# An antibody Fv against a molybdopterin synthase sulfur carrier subunit

The target was the molybdopterin synthase sulfur carrier subunit from Chloroflexota: MKVLLFATLKERAGAPRIDVRLDGATTVAAFRALVAAQHPTLGPLLPQALVAVNQEFAFEEDAISPTDEVAIFPPVSGG

The starting binder was an antibody Fv: VH: EVKLVESGPELKKPGETVKISCKASGFTDTLYLMNWVKQAPGKGLKWMGWILSGSGATTYADDFKGRFAFSLETSASTAYLQINNLKNEDTATYFCARTGLRREKSDYWGQGTTLTVSS VL: DIVMTQAPATLSVTPGDRVSLSCRASQSVSYHLYWYQQKSHESPRLLLKYISTLVSGIPSRFSGSGSGSDFTLTINSVEPEDVGMYYCQNYRLLSSTFGGGTKLEIK

Backbone model:
């Protein structure tokens, strides 16, 4: 699936989009770990990043399916 | 009480620049979107885009790419809308609207800033 | 871009009437649909989020329904204080469109 990246995440990846292999539904929390494993350069930012699923910011327990639209924004620094 | 207070009315000439402020008070969450909304006299609401708290990531609606810039001053709890190279069609009331990021989303609106651009 | 079309443009009613305001999207917006009220010389106020979820502090006479691309705001028994403009909004993360509005007025 394609994942949109913004700001410093996009800069670290060197692209506005990355591919993430997802075999079935998961949670936002587990998806962070999956993205970190497949794209290690993003790993330091992912624990605190904001994840949006299907046009809305999502909670950690929310589901992600392989057909969903996912965007990731860098963490809030300093508040 | 939570509230958003915008800067006062502006009277400008074409080609000038304006910077409208939106000061937040009483909010406890740190994760939000600050939206800007234009309402020309006698017209409906037009979404301009948002700025994300903390990171400063922005999105602009197509009609507002170029001359329009959103910014945040976190230490002052204040969002800004800057409009460069003002045109007569920029005459409107500009609202800031704060949207929380959680599903418990609530919207809070500033009182609006009236901008008049005339020759 | 998604076009949001509201009808009617103006609705003249008597207090106590049950009224329905239409909002149609040019393509499916799923559940990303919001309703606002704007009284004269005031800021907009959010009435309903996600089609039908009533915002805290909004009177229960307001309700929302619909799905996909066709949506309705219903005021079960109009009160004089309900006079104003009503806007639907599609709000997506990277784009948003308001409808043109419906003016509600008392006969």

The site combined the strand residues L50, A52, A71 and F73 with loops carrying F6 and A7, the stretch from N54 to D62, and P74 to S77 near the C-terminus. Much of it was hydrophobic, with acids at E56, E61 and D62. Target residues have no prefix here, while H: and L: mark the binder's heavy and light chains, each numbered sequentially.

At the start, H:L33, H:L52 and H:L101 lay against F57, with H:R102 and H:R103 on F59. L:L93 touched F57 and F73 and hydrogen-bonded to Q55 through its backbone.

All structures and binding outcomes below are computed predictions, and none was measured experimentally. Each trial was compared with its parent, the best design up to that point.

## CDR-H3 and CDR-L3 around Q55, F57 and F59

Trial 1 made H:R102F, which was predicted to be neutral. The arginine had rested on F59, whereas the phenylalanine spread across F57, A58 and F59, and the L:L94 backbone gained a hydrogen bond to Q55. An aromatic ring fitted this surface, but the wider contact brought no evident advantage, and the parent stayed.

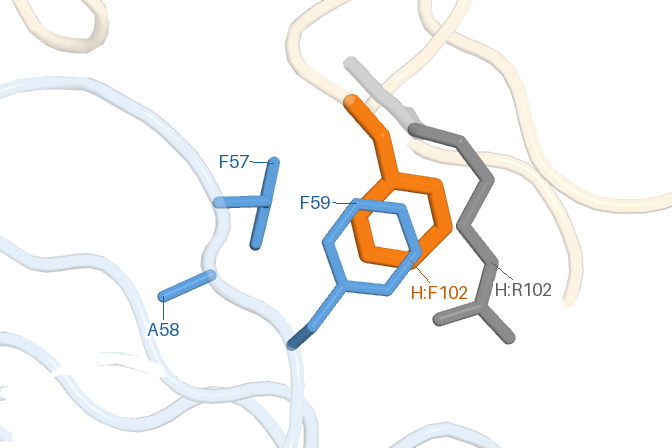
H:R102F beside F57, A58 and F59, with the old side chain in gray, the new one in orange and the target's residues in blue. The close-ups each come from a single predicted structure, whose polar contacts are dashed; the text goes by what most predictions agree on, which may be fewer bonds.

In trial 2, H:L101K was also predicted to be neutral and was not kept. The pose shifted, and the lysine lay on F59 where the leucine had lain on F57. H:L31 reached F57, H:W50 reached F6 and H:T99 bonded to the Q55 backbone. Meanwhile H:R102 left F59, L:R92 left Q55 and L:L93 left F57, so the gains and losses may have cancelled.

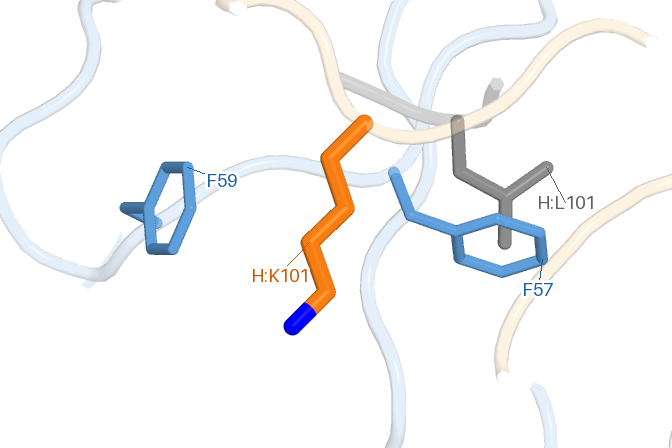
H:L101K near F57 and F59, with the old binder superimposed on the new pose.

Trial 3 combined L:Y34F, L:L93I and L:L94K, a set predicted to be deleterious. In the parent, L:Y34 had grazed E56, L:L94 had covered F6, and L:L93 had sat among Q55, F57 and F73. The variant could not be placed reliably. Branching close to the hydrogen-bonded backbone or a charge beside F6 could have mattered, but the edits could not be separated.

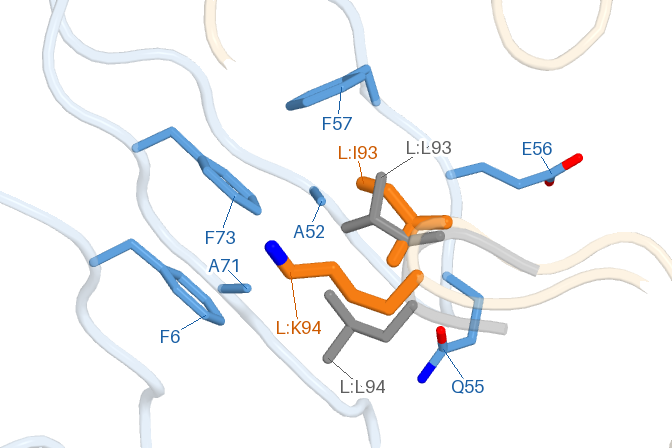
L:L93I and L:L94K with F6, A52, Q55, E56, F57, A71 and F73.

L:R92M, in trial 4, was predicted to be beneficial and gave a new parent. Both side chains lay against Q55, but the pose moved and neighbouring L:L93 gained contact with A52 and E56. Methionine keeps a flexible chain without the charge, which perhaps let CDR-L3 settle more closely.

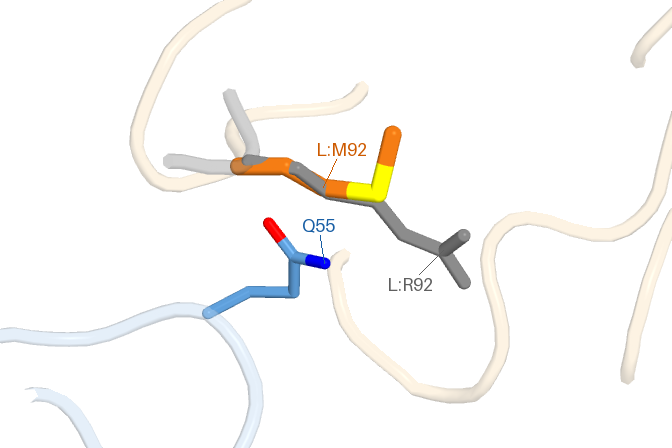
L:R92M next to Q55.

Trial 5 introduced H:R102T, also predicted to be beneficial. In the parent's pose the arginine had formed a salt bridge with D62, while the threonine only brushed F59. The pose shifted again: H:R103 came onto F59, H:L31 met L50, and L:H32 hydrogen-bonded to E56. Contacts of H:W50 with F57, H:L101 with F59 and L:L93 with E56 were lost. The gain probably came from this rearrangement, since threonine itself touched so little. The edit was carried forward with L:R92M.

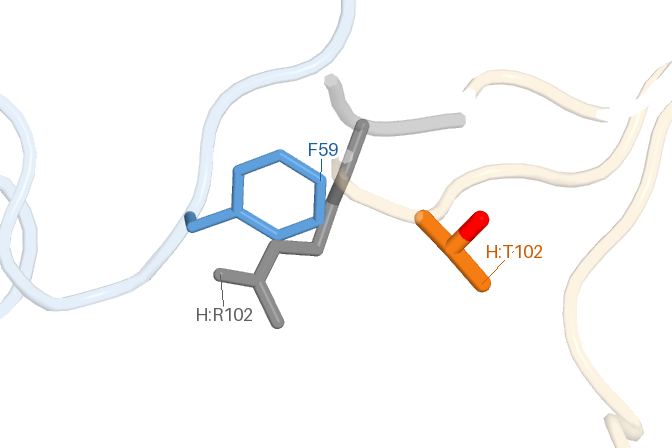
H:R102T near F59, with the old binder overlaid on the new pose.

## The hydrophobic face and its polar rim

For trial 6, the edit H:L33E was predicted to be deleterious. Glutamate still touched F57, as leucine had, but the bond between L:H32 and E56 disappeared. A carboxylate gives up water to lie against a phenyl ring and receives little in return, a likely source of the penalty.

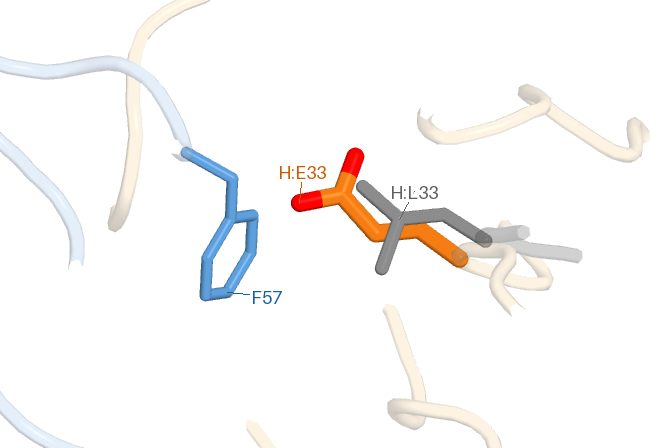
H:L33E against F57.

Trial 7 tested L:L93F, and the prediction was strongly deleterious. The ring kept leucine's contacts with A52, Q55, F57 and F73 and added A71. The backbone-to-backbone bond with Q55 survived, but the other hydrogen bond to that residue did not. The larger side chain may have pushed the loop out of its preferred geometry.

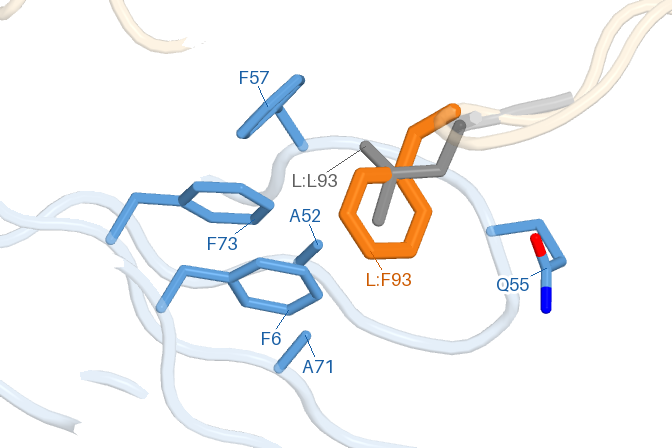
L:L93F among F6, A52, Q55, F57, A71 and F73.

Together, H:S55A, L:S30D and L:L94G were predicted to be strongly deleterious in trial 8. H:S55 had touched V76 and bonded to S77 through its backbone, whereas alanine only skimmed P74 to S77. L:30 made no lasting contact in either form, and glycine at L:94 gave up F6. L:L93 lost A52 and its backbone-to-backbone bond with Q55, although it gained E56 and H:L31 gained V76. Loosening of both CDR-H2 and CDR-L3 was plausible, with no single edit identifiable as the cause.

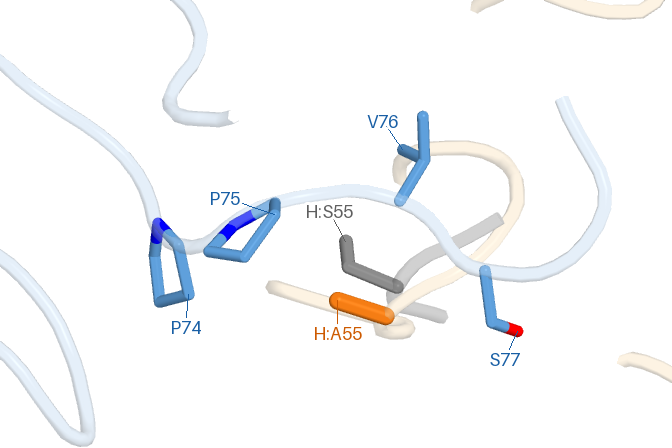
H:S55A alongside P74, P75, V76 and S77.

Trial 9 made L:Y31E, predicted to be neutral, so the parent was retained. The tyrosine had only grazed N54, and the glutamate found no consistent partner. L:H32 lost its bond to the N54 backbone at no apparent net cost. This position seemed peripheral enough to tolerate a charge.

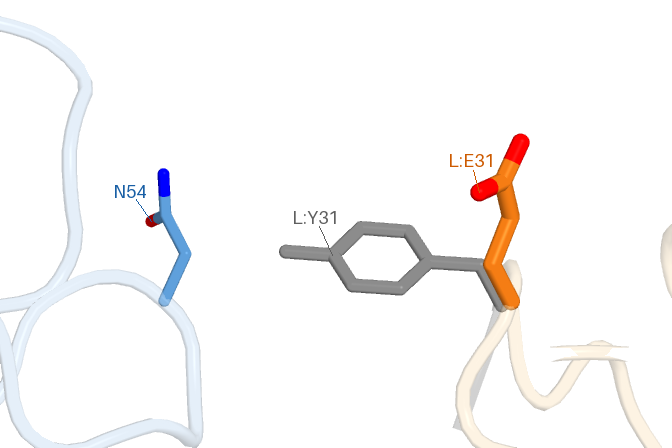
L:Y31E near N54.

In trial 10, the combination of H:S55T, H:T102S and H:R103K was predicted to be strongly deleterious. Threonine at H:55 kept V76, while the backbone bond to S77 passed to H:G54. H:102 still only brushed F59. H:R103 had paired with both E61 and D62, but lysine held only D62 while remaining on F59. H:K105 also lost its salt bridge to E56, and L:L93 lost A52. Arginine's broad guanidinium may span neighbouring acids better than an amine can, though that edit was not tested alone.

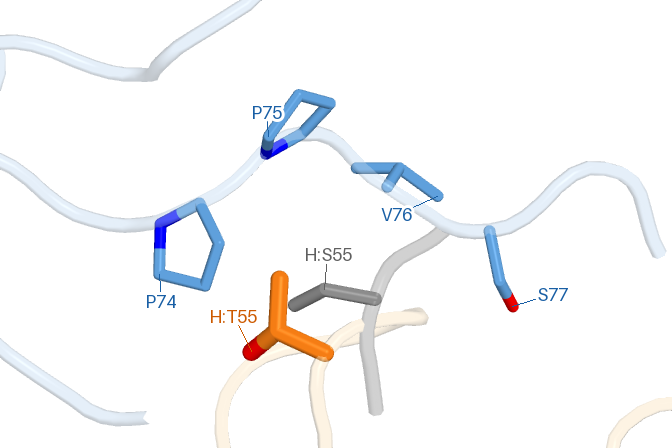
H:S55T beside P74, P75, V76 and S77.

Trial 11 brought together H:L101M, H:R103F and L:H32S, with a strongly deleterious predicted result. No dependable pose emerged. In the parent, H:L101 had touched F57, H:R103 had bridged E61 and D62, and L:H32 had bonded to E56 and the N54 backbone. Phenylalanine cannot form salt bridges and serine has less reach than histidine, so polar contacts on both chains may have failed together.

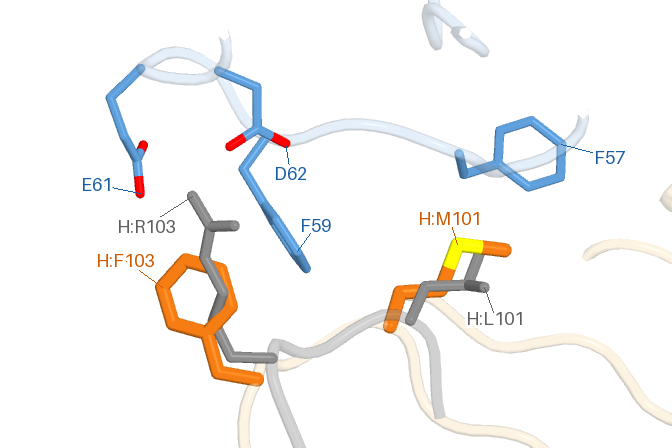
H:R103F and H:L101M with F57, F59, E61 and D62, the variant superimposed on the parent's pose.

## CDR-H2 and the surface around F73

H:A57I, H:L101I and L:Y31H made up trial 12 and were predicted to be strongly beneficial. H:A57 had made no persistent contact, but isoleucine reached F6, A7, F73 and P74. H:I101 stayed on F57 like the leucine before it, and L:31 exchanged a glancing contact with N54 for one with E56. Covering more nonpolar surface from H:57 was the most plausible explanation, although no variant isolated it. All three edits passed into the new parent.

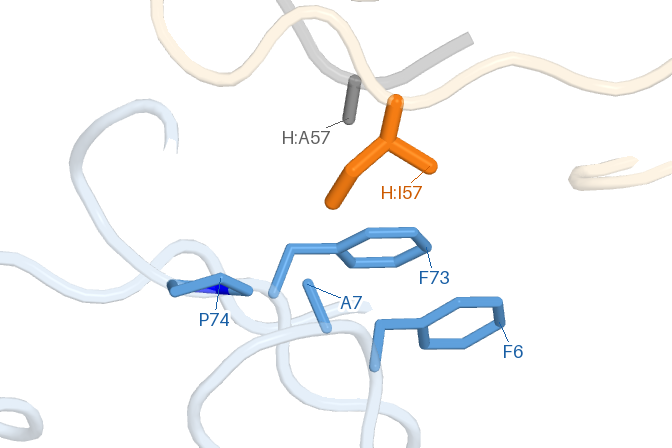
H:A57I with F6, A7, F73 and P74.

Trial 13 combined H:R103V, L:H32T and L:L93Q, which were predicted to be strongly deleterious. The variant had no trustworthy placement on the target. The edits removed the charge that had paired with E61 and D62, shortened a partner of E56, and put an amide where leucine had met A52, F57 and F73. Any of these could have contributed.

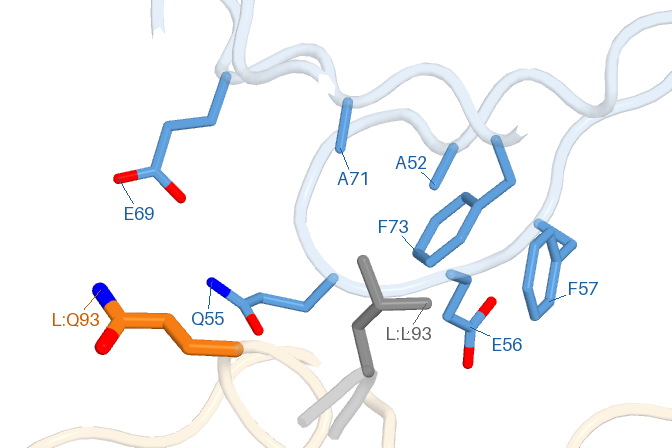
L:L93Q with A52, Q55, E56, F57, E69, A71 and F73, the variant overlaid on the parent's pose.

The edits of trial 14, H:L52T, H:G54K and H:S55D, were likewise predicted to be strongly deleterious. H:L52 had covered L50 and F73, while threonine merely grazed F57. Lysine at H:54, replacing a glycine that had skimmed V76 and S77, reached L50 and bonded to the Q48 backbone. Aspartate at H:55 kept V76 but lost the bond to S77. The lysine's new contacts apparently could not offset the other changes.

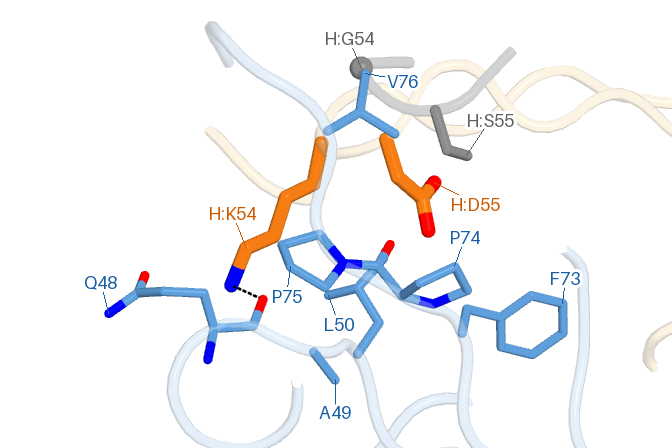
H:S55D and H:G54K near Q48, A49, L50, F73 and P74 to V76.

Trial 15 repeated L:L93F on the current parent, and again it was predicted to be strongly deleterious. As before, the ring added A71 and a hydrogen bond to Q55 was lost. This time H:I57 also left F6, and L:H32 lost its bond to E56. The agreement across two backgrounds suggested a real size limit in the modelled pocket.

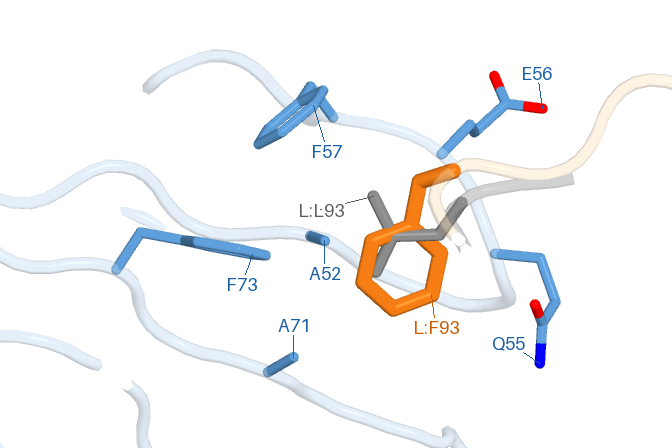
L:L93F with A52, Q55, E56, F57, A71 and F73.

In trial 16, H:L52D alone was predicted to be strongly deleterious. Leucine had lain on L50 and F73, and with aspartate the binder had no reliable pose. A short, charged side chain would both uncover that greasy surface and be costly to bury. This fitted the result for the threonine-containing variant in trial 14.

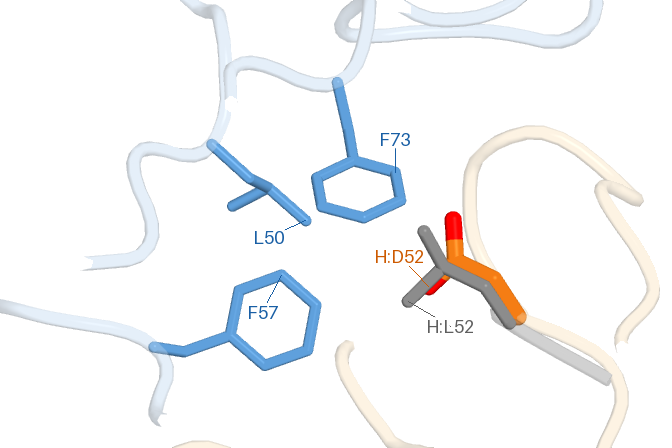
H:L52D near L50, F57 and F73, with the variant superimposed on the parent's pose.

## The complex

The best design came from trial 12 and carried H:A57I, H:L101I, H:R102T, L:Y31H and L:R92M. It was predicted to be a large improvement on the start, with a confidently modelled interface.

Its sequence was: VH: EVKLVESGPELKKPGETVKISCKASGFTDTLYLMNWVKQAPGKGLKWMGWILSGSGITTYADDFKGRFAFSLETSASTAYLQINNLKNEDTATYFCARTGITREKSDYWGQGTTLTVSS VL: DIVMTQAPATLSVTPGDRVSLSCRASQSVSHHLYWYQQKSHESPRLLLKYISTLVSGIPSRFSGSGSGSDFTLTINSVEPEDVGMYYCQNYMLLSSTFGGGTKLEIK

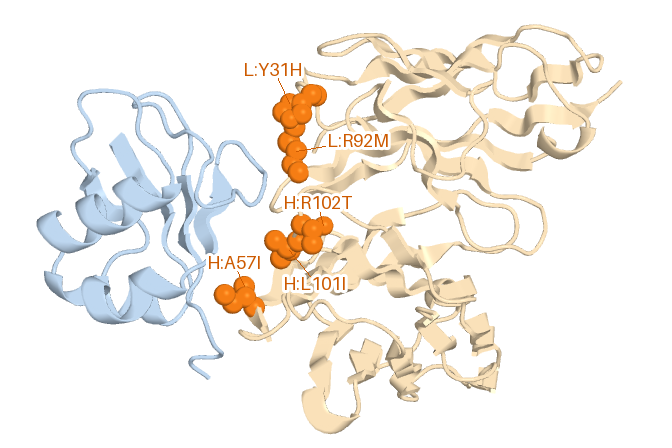
The whole final complex, with the target in pale blue, the binder in pale orange and the side chains that differ from the start as orange spheres.

## What the target wants from a binder

The predictions favored medium-sized aliphatic side chains over the hydrophobic face. Single edits supported leucine at H:52 on L50 and F73, at H:33 on F57, and at L:93, where the backbone also bonded to Q55. Isoleucine at H:57, reaching F6, A7, F73 and P74, had support as part of a combination. Methionine at L:92 and threonine at H:102 were each preferred to arginine.

Around the rim, the favored design paired H:R103 with E61 and D62, and surrounded E56 with H:K105, L:H32, L:Y34 and L:Y50. It also kept H:S55 beside V76 and S77, and L:L94 on F6. Where these positions were edited, other edits came with them, so their individual importance remained uncertain. L:31 and H:101 each tolerated a charged replacement.

The predictions argued most clearly against acids at H:33 or H:52 and against phenylalanine at L:93. They favored covering the nonpolar surface with side chains that fit it, while preserving the hydrogen bonds to Q55 and the partners of the acidic rim.